Student: What is the target, and where does the binder sit?

Tutor: It is the flagellar protein FliJ from Palleronia, possibly just one domain of it. The site spans helices near both ends of the chain, where hydrophobic side chains lie among charged ones. All structures and outcomes here are model predictions, untested by experiment.

Student: The target sequence is: MNHKQLEDLADIAGVISDRELSKVRVIMAEMARLRSEIAEIQDQRAARQADAALDLARVSGAEMAWMAATEERLRVLQSQHARLRAGHEQVLDVARKAFGRADVARRLAEGAGKRR

Our first working design, a 92-residue minibinder, is: SLYSKLLRAALEAAERSEEAYEALDEMLDIVFEFAEEPGDDEEEVVERGRREMEKIVDRLPDRELKRFFKRFAPQLAPFQRELLRELRRRRR

Backbone model:
């Protein structure tokens, strides 16, 4: 009874631990995606700025509108990334607690199994 | 094996309902937190855990989940007892 009870407890705690760790992976993947998109847009902006310095015809109403839209998009993406980063610490803390419970239960179940 | 069936039902409920997931998680916190209190009588610790779990059940808004967890929570007492006994044995 004691060994099986600890194994069952470890199974429950393990399922919760896996679920919380999955949430950490999801938020980290989304943060990475946003970083890549921001970097790509920043590269496009830099290339367009270098090009505009060499071609006066590119400094037009359409170029100014593109730059304004690009700055707005960067601001939105950076805001989204900052919100995810703030949430990441909370999700990580919950996952650490869930993992700790699962780890304790697993170790105790293994010790109980050895005693027979 | 009755314990295994109840545990699986709780996990299935937690997969379908955030409310059930949070209740199960809070009940596990009680099991692990109270099992580490030194010097207390075993039955006193289990009874405190039971009272705290009752508060969790009372707060559940879904009546079907409330009914399920009212039956489920007392079944955590054997797990809490075994955890407490094992932790105290290893401390010696």
């Amino acid at each position: 009874m004691n060994h099986k009870q600890l194994e069952d407890l470890a199974d429950i705690a393990g399922v919760i631990s896996d679920r919380e760790l999955s949430k950490v992976r999801v938020i980290m993947a989304e943060m990475a995606r946003l970083r890549s998109e921001i970097a790509e847009i920043q590269d496009q902006r830099a290339a367009r700025q270098a090009d505009a310095a060499l071609d006066l015809a590119r400094v037009s109403g359409a170029e100014m509108a593109w730059m304004a839209a690009t700055e707005e998009r960067l601001r939105v993406l950076q805001s989204q990334h900052a919100r995810l980063r703030a949430g990441h610490e909370q999700v990580l803390d919950v996952a650490r607690k869930a993992f700790g419970r699962a780890d304790v239960a697993r170790r105790l179940a293994e010790g109980a199994g050895k005693r027979r | 094996s009755l314990y295994s069936k109840l545990l699986r039902a709780a996990l299935e409920a937690a997969e379908r309902s955030e409310e059930a997931y949070e209740a199960l998680d809070e009940m596990l916190d009680i099991v692990f937190e109270f099992a580490e209190e030194p010097g207390d009588d075993e039955e006193e610790v289990v009874e405190r855990g039971r009272r705290e779990m009752e508060k969790i059940v009372d707060r559940l808004p879904d009546r079907e989940l409330k009914r399920f967890f009212k039956r489920f929570a007392p079944q955590l007492a054997p797990f809490q007892r075994e955890l407490l006994r094992e932790l105290r044995r290893r401390r010696r």

Evaluate the effect on affinity of valine in place of Leu24, serine in place of Pro78 and glutamine in place of Arg89. Leu24 rests against the target's Ile12 and Ile16, Pro78 grazes its Gln5, and Arg89 lies beside its like-charged Arg115.

Tutor: Predicted affinity decreases. Val24 still reaches both isoleucines, while Ser78 and Gln89 find no lasting partner. Shorter valine may fill the space less well, but any of the replacements could be responsible.

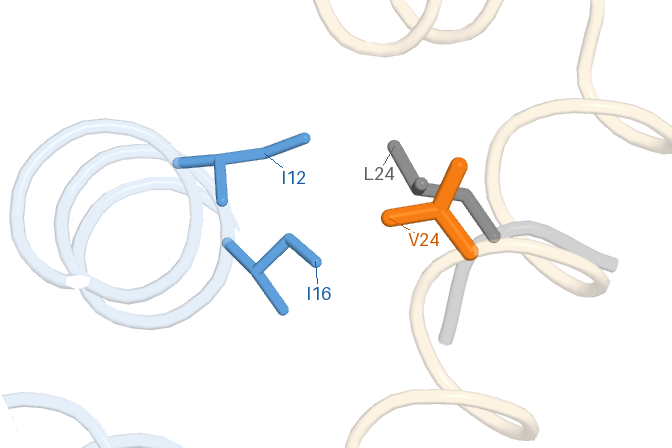
Valine in place of Leu24 beside the target's Ile12 and Ile16, with the old side chain gray, the new one orange and target residues blue. Here and below, any dashes link polar atoms that lie close in one sampled model; some don't hold up in repeat predictions, and the text doesn't count them.

Student: The binder's Tyr21 lies against the target's Ile16 and Arg19 and hydrogen-bonds to its Glu20. In which direction does arginine in place of Tyr21 push binding?

Tutor: Sharply downward, in the prediction, and no reliable complex emerges. Flexible, charged arginine probably cannot substitute for a flat ring, and the target's Arg19 may repel it.

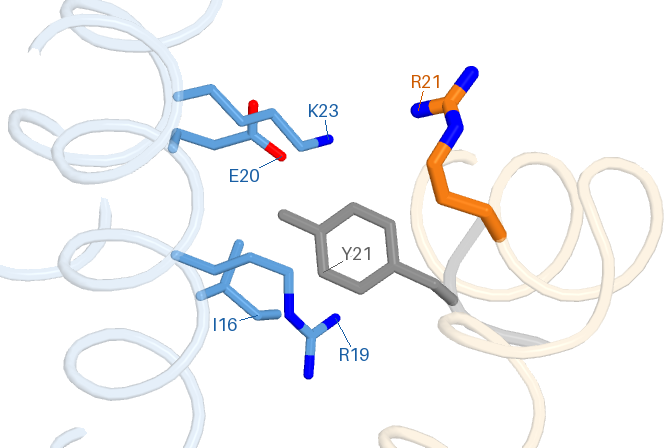
Arginine in place of Tyr21, with the target's Ile16, Arg19, Glu20 and Lys23.

Student: The binder's Phe32 nestles among the target's Leu9, Arg101, Val104 and Ala105. Does asparagine in place of Phe32 reduce affinity?

Tutor: Yes, predicted affinity falls steeply, leaving no trustworthy binding arrangement. The ring bridges both target helices, and a small polar amide presumably leaves that largely hydrophobic space unfilled.

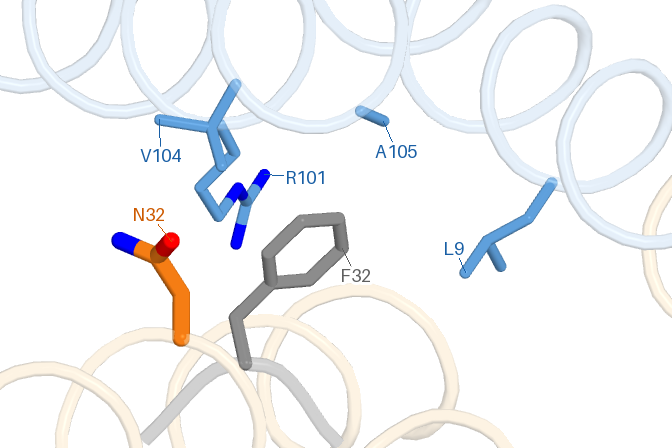
Asparagine in place of Phe32, with the target's Leu9, Arg101, Val104 and Ala105.

Student: I only have budget for mutants that improve binding. Does isoleucine in place of Phe79, which touches the target's Gln5, Asp8 and Leu9, qualify?

Tutor: It qualifies; predicted binding goes up, and this becomes the working design. Ile79 keeps Gln5 and Leu9, while the binder's Tyr3 now hydrogen-bonds to the target's Asp8. A more compact hydrophobic side chain may let the helices settle together better.

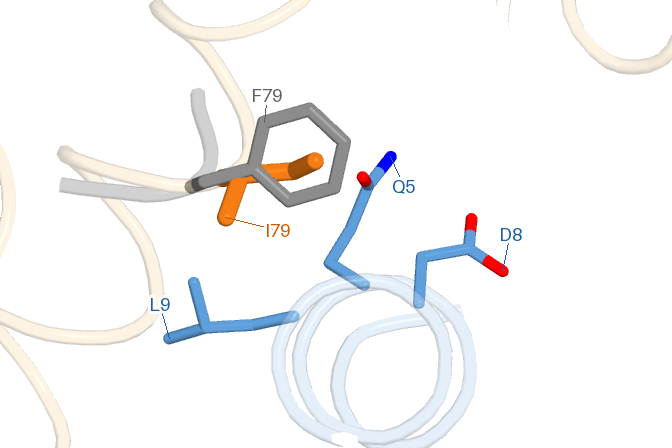
Isoleucine in place of Phe79, with the target's Gln5, Asp8 and Leu9.

Student: Predict the consequence for target engagement of phenylalanine in place of Tyr3, glutamate in place of Pro78 and tyrosine in place of Arg90. Tyr3 has that bond to Asp8, Pro78 skims Gln5, and Arg90 leans on the target's Leu108 near Arg115.

Tutor: Weaker engagement is predicted. Phe3 touches Asp8 but lacks the hydroxyl to bond with it, and neither Glu78 nor Tyr90 holds on to the target. Either the lost bond or the lost packing could matter.

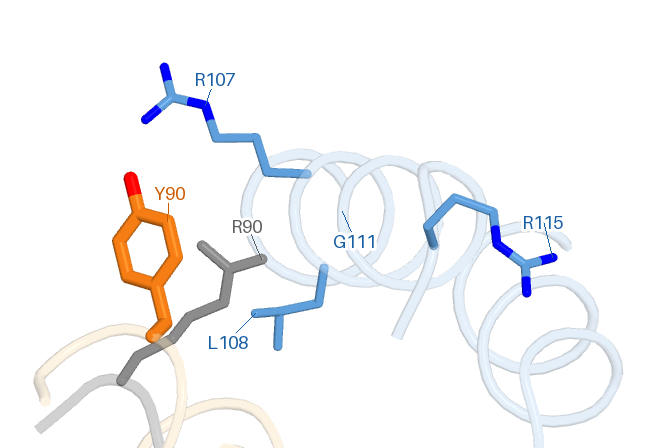
Tyrosine in place of Arg90, with the target's Arg107, Leu108, Gly111 and Arg115.

Student: Evaluate lysine in place of Glu15, glutamine in place of Phe32 and proline in place of Leu87. The old residues respectively brush the target's Arg19, press on its Leu9 and Arg101, and meet its Leu108.

Tutor: Predicted affinity decreases greatly, with no dependable complex. Losing the ring at 32 may be enough, though proline could also disrupt the binder's fourth helix.

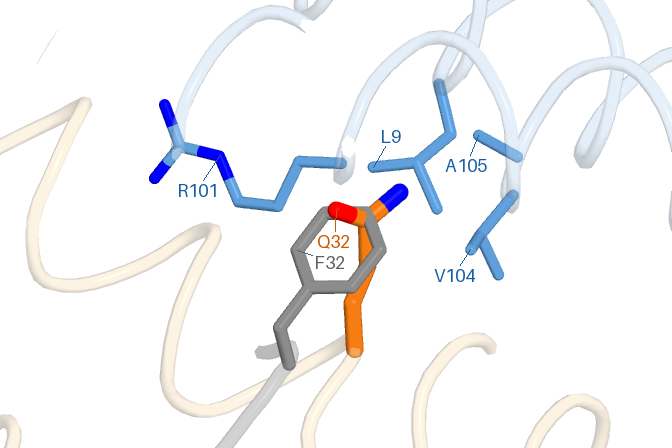
Glutamine in place of Phe32, with the target's Leu9, Arg101, Val104 and Ala105.

Student: Leu11 contacts the target's Ile12 and Val15, while its Arg19 makes a backbone hydrogen bond with our Ala14 and a salt bridge with our Glu18. Which way do methionine in place of Leu11, leucine in place of Ala14 and lysine in place of Glu18 push binding?

Tutor: Downward, by prediction. Met11 loses Ile12, Leu14 keeps the hydrogen bond and adds Val15, and Lys18 has no stable partner. Reversing the charge beside Arg19 is a plausible cause, though it isn't isolated.

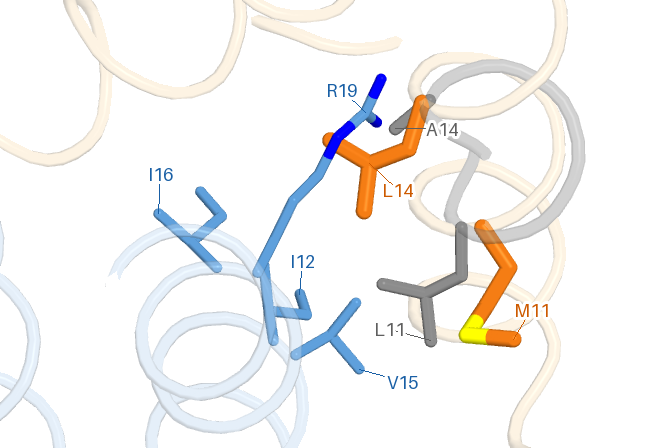
Leucine in place of Ala14 and methionine in place of Leu11, with the target's Ile12, Val15, Ile16 and Arg19.

Student: Do proline in place of Glu18, leucine in place of Tyr21 and leucine in place of Phe32 reduce affinity? Glu18 pairs with the target's Arg19, Tyr21 spans its Ile16, Arg19 and Glu20, and Phe32 covers its Leu9 and Arg101.

Tutor: Yes, expected affinity drops drastically, and the binder cannot be placed with confidence. Leucine may be a poor substitute for either ring, but proline also removes the charge that pairs with Arg19, so the causes are entangled.

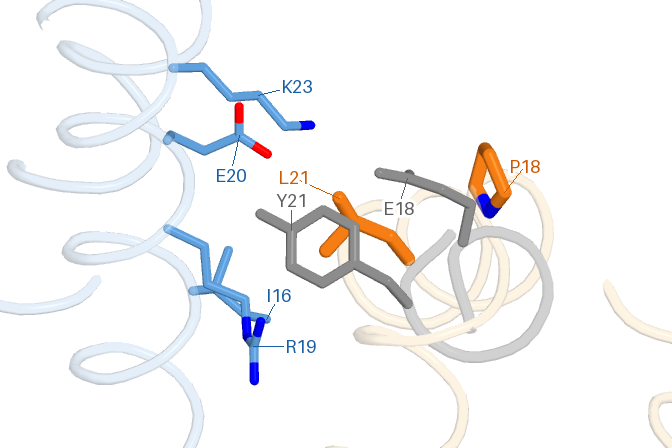
Leucine in place of Tyr21 and proline in place of Glu18, with the target's Ile16, Arg19, Glu20 and Lys23.

Student: Our Glu86 touches the target's Leu6 and Leu108 and forms a salt bridge with its Arg115. Does threonine in place of Glu86 earn a share of my budget?

Tutor: It doesn't; predicted binding is about flat. Thr86 keeps both leucine contacts without the salt bridge, suggesting that this charge pair contributes little.

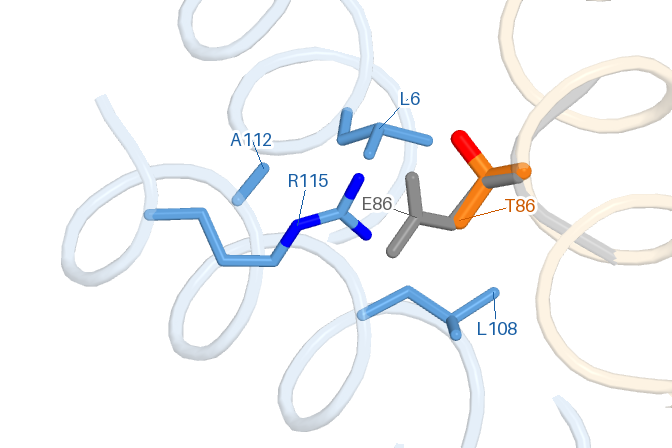
Threonine in place of Glu86, with the target's Leu6, Leu108, Ala112 and Arg115.

Student: Predict the consequence of leucine in place of Tyr21, lysine in place of Pro78 and phenylalanine in place of Ile79. Tyr21 holds the target's Ile16, Arg19 and Glu20, Pro78 just reaches its Gln5, and Ile79 meets its Gln5 and Leu9.

Tutor: Much weaker engagement is expected. Leu21 retains only Ile16, Lys78 makes no steady contact, and Phe79 touches the target's Met1 and Leu9. Losing the tyrosine and undoing the earlier gain at 79 probably both contribute.

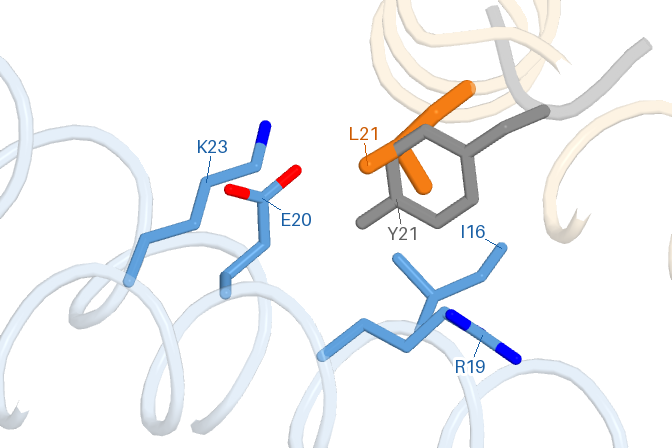
Leucine in place of Tyr21, with the target's Ile16, Arg19, Glu20 and Lys23.

Student: Evaluate aspartate in place of Tyr21, giving up the ring's contacts with Ile16, Arg19 and Glu20 for a negative charge.

Tutor: Computed affinity decreases sharply. Asp21 engages nothing consistently, and the binder's Ala14 and Glu18 lose their links to Arg19. With either charge faring badly, the ring's broad surface seems to be what this patch needs.

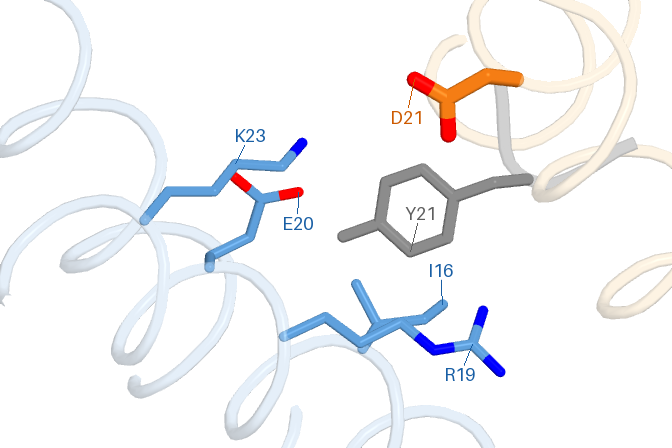
Aspartate in place of Tyr21, with the target's Ile16, Arg19, Glu20 and Lys23.

Student: Our Leu76 only grazes the target's Ile12. In which direction does valine in place of Leu76 push binding?

Tutor: Nowhere; predicted binding stays roughly put. Val76 has no lasting target contact, while the binder's Met27 picks up Ile12. The original touch was probably dispensable.

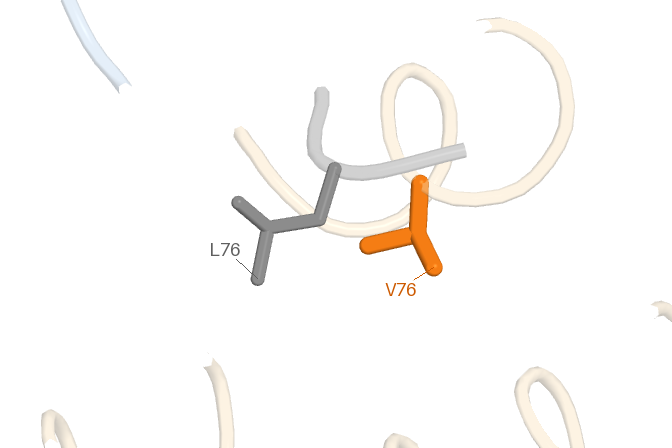
Valine in place of Leu76, with the old binder laid onto the new pose and no target residue near enough to draw.

Student: Do valine in place of Ala14, isoleucine in place of Phe32 and aspartate in place of Glu86 reduce affinity? Ala14 bonds to the target's Arg19, Phe32 sits on its Leu9 and Arg101, and Glu86 meets its Leu6, Leu108 and Arg115.

Tutor: Yes, modelled affinity plunges, and no convincing complex forms. I suspect Ile32, since every mutant so far without a ring there fares similarly, but the other replacements may contribute.

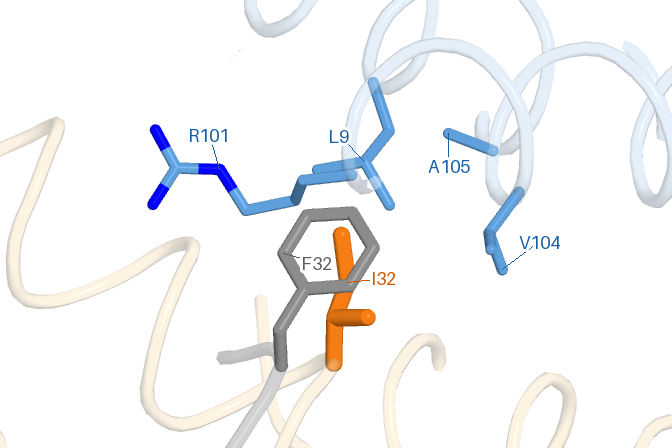
Isoleucine in place of Phe32, with the target's Leu9, Arg101, Val104 and Ala105.

Student: Does a mutant with glutamine in place of Glu15, phenylalanine in place of Tyr21 and glutamine in place of Arg89 qualify for my budget? Glu15 skims the target's Arg19, Tyr21 hydrogen-bonds to its Glu20 and Ile16 backbone, and Arg89 is near its Arg115.

Tutor: It doesn't; predicted binding goes down. Phe21 lies against Ile16, Arg19 and Glu20 without the hydrogen bonds, and both glutamines make only glancing contact. The drop is milder than in other mutants at 21, suggesting that the ring does much of the work and the hydroxyl may add to it.

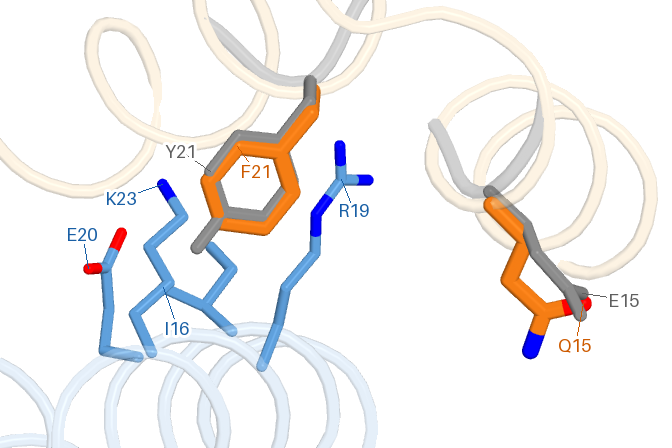
Phenylalanine in place of Tyr21 and glutamine in place of Glu15, with the target's Ile16, Arg19, Glu20 and Lys23.

Student: Predict the consequence of tryptophan in place of Phe32, histidine in place of Pro78 and glutamate in place of Arg89. The old residues respectively cover the target's Leu9 and Arg101, brush its Gln5 and face its Arg115.

Tutor: Probably no change in predicted engagement, so the working design stays. Trp32 reaches Leu9, Arg101, Val104 and Ala105, His78 brushes Gln5, and Glu89 forms a salt bridge with Arg115. Another aromatic appears acceptable at 32, while the new charge pair brings no evident net gain.

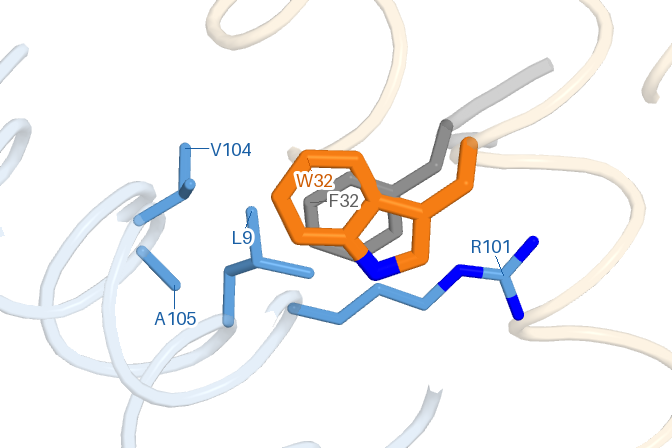
Tryptophan in place of Phe32, with the target's Leu9, Arg101, Val104 and Ala105.

Student: Evaluate valine in place of Leu7, isoleucine in place of Leu11 and aspartate in place of Leu28. Leu7 touches the target's Asp8 and Ile12, Leu11 its Ile12 and Val15, and Leu28 its Ile12, Ala13, Ile16 and Arg101.

Tutor: Predicted affinity increases, and all three replacements enter the working design. Val7 keeps Asp8 and Ile12, Ile11 meets Asp11 and Val15, and Asp28 lies against Ile12 and Ile16. The binder's Val31 gains the target's Leu9, and Phe32 its Ala13, though Tyr3 lets go of Asp8. Smaller side chains may allow closer seating, but the contacts don't explain why aspartate is tolerated beside isoleucines, and no single replacement can take the credit.

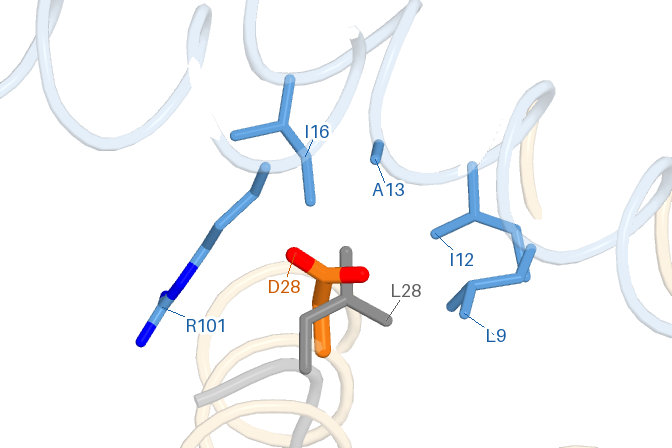
Aspartate in place of Leu28, with the target's Leu9, Ile12, Ala13, Ile16 and Arg101.

Student: Our Phe72 makes only faint contact with the target's Ile12. Which way does arginine in place of Phe72 push binding?

Tutor: Far downward, according to the prediction. Arg72 has no steady target contact, and the small interface changes don't account for the drop. Perhaps the phenylalanine supports the binder's own fold.

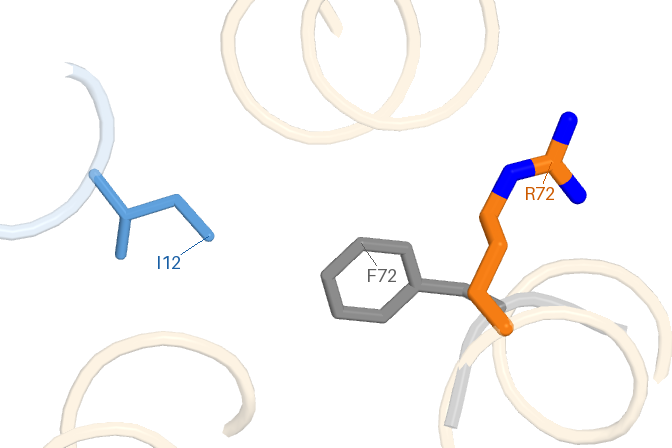
Arginine in place of Phe72, with the target's Ile12.

Student: Do tyrosine in place of Ser4, histidine in place of Asp25 and lysine in place of Leu83 reduce affinity? Ser4 hydrogen-bonds to the target's Lys4, Asp25 touches its Ile16, and Leu83 its Leu9.

Tutor: No, predicted affinity seems steady, and the working design stands. Tyr4 merely brushes Lys4, His25 touches Ile16 and Glu20, and Lys83 still meets Leu9, plausibly through its hydrocarbon stem. Small gains and losses may cancel.

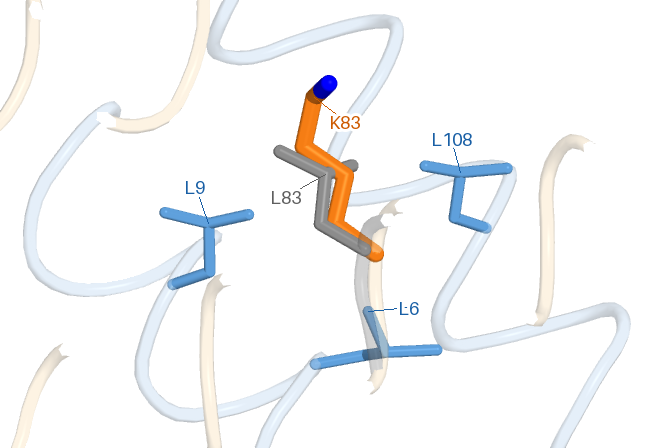
Lysine in place of Leu83, with the target's Leu6, Leu9 and Leu108.

Student: Is a mutant with tyrosine in place of Val7, phenylalanine in place of Pro78 and tyrosine in place of Arg89 worth my budget? Val7 sits against the target's Asp8 and Ile12, Pro78 skims its Gln5, and Arg89 touches its Arg115.

Tutor: It isn't; predicted binding goes down steeply, with no credible complex. Tyrosine may be too bulky where leucine and valine fit at 7, though the other new rings could share the blame.

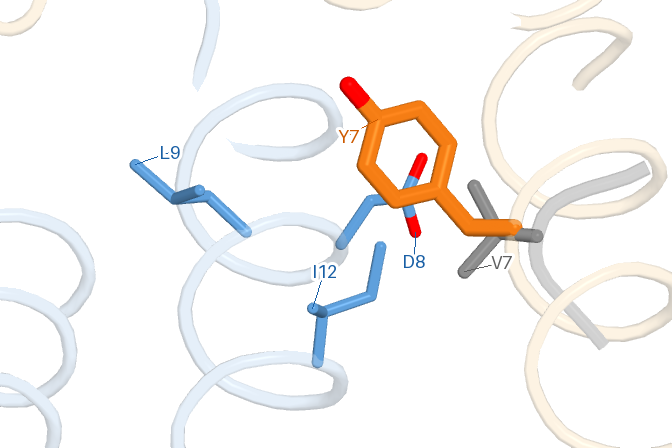
Tyrosine in place of Val7, with the target's Asp8, Leu9 and Ile12.

Student: Which design comes out best overall?

Tutor: The one with valine in place of Leu7, isoleucine in place of Leu11, aspartate in place of Leu28 and isoleucine in place of Phe79. It is predicted to bind far better than the starting design, with a confidently modelled interface.

Its sequence is: SLYSKLVRAAIEAAERSEEAYEALDEMDDIVFEFAEEPGDDEEEVVERGRREMEKIVDRLPDRELKRFFKRFAPQLAPIQRELLRELRRRRR

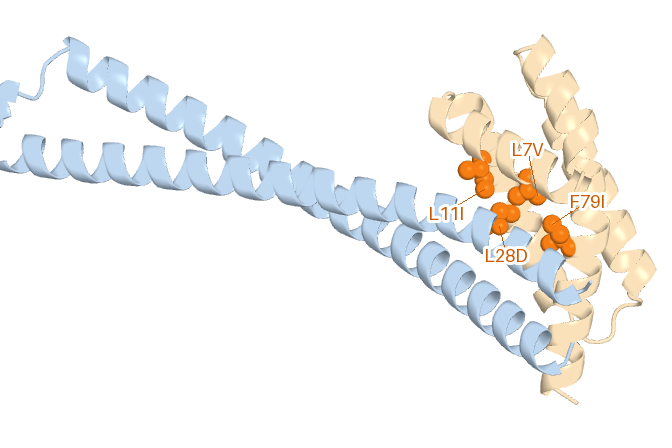
The whole final complex, with the target pale blue, the binder pale orange and side chains that differ from the start as orange spheres.

Student: So what does this target want from a binder?

Tutor: The predictions favor two aromatic anchors: tyrosine at binder position 21, against the target's Ile16, Arg19 and Glu20, and phenylalanine or perhaps tryptophan at 32, over its Leu9 and Arg101. They favor compact hydrophobic side chains along the target's first helix, most clearly isoleucine at 79, with Val7 and Ile11 supported only together with Asp28. Glu18 opposite the target's Arg19 looks worth keeping, as does the binder's Phe72, whereas salt bridges to the target's Arg115 appear to add little. They disfavor non-aromatic residues at either anchor, arginine at 72 and, less certainly, a bulky ring at 7 or proline at 18 or 87.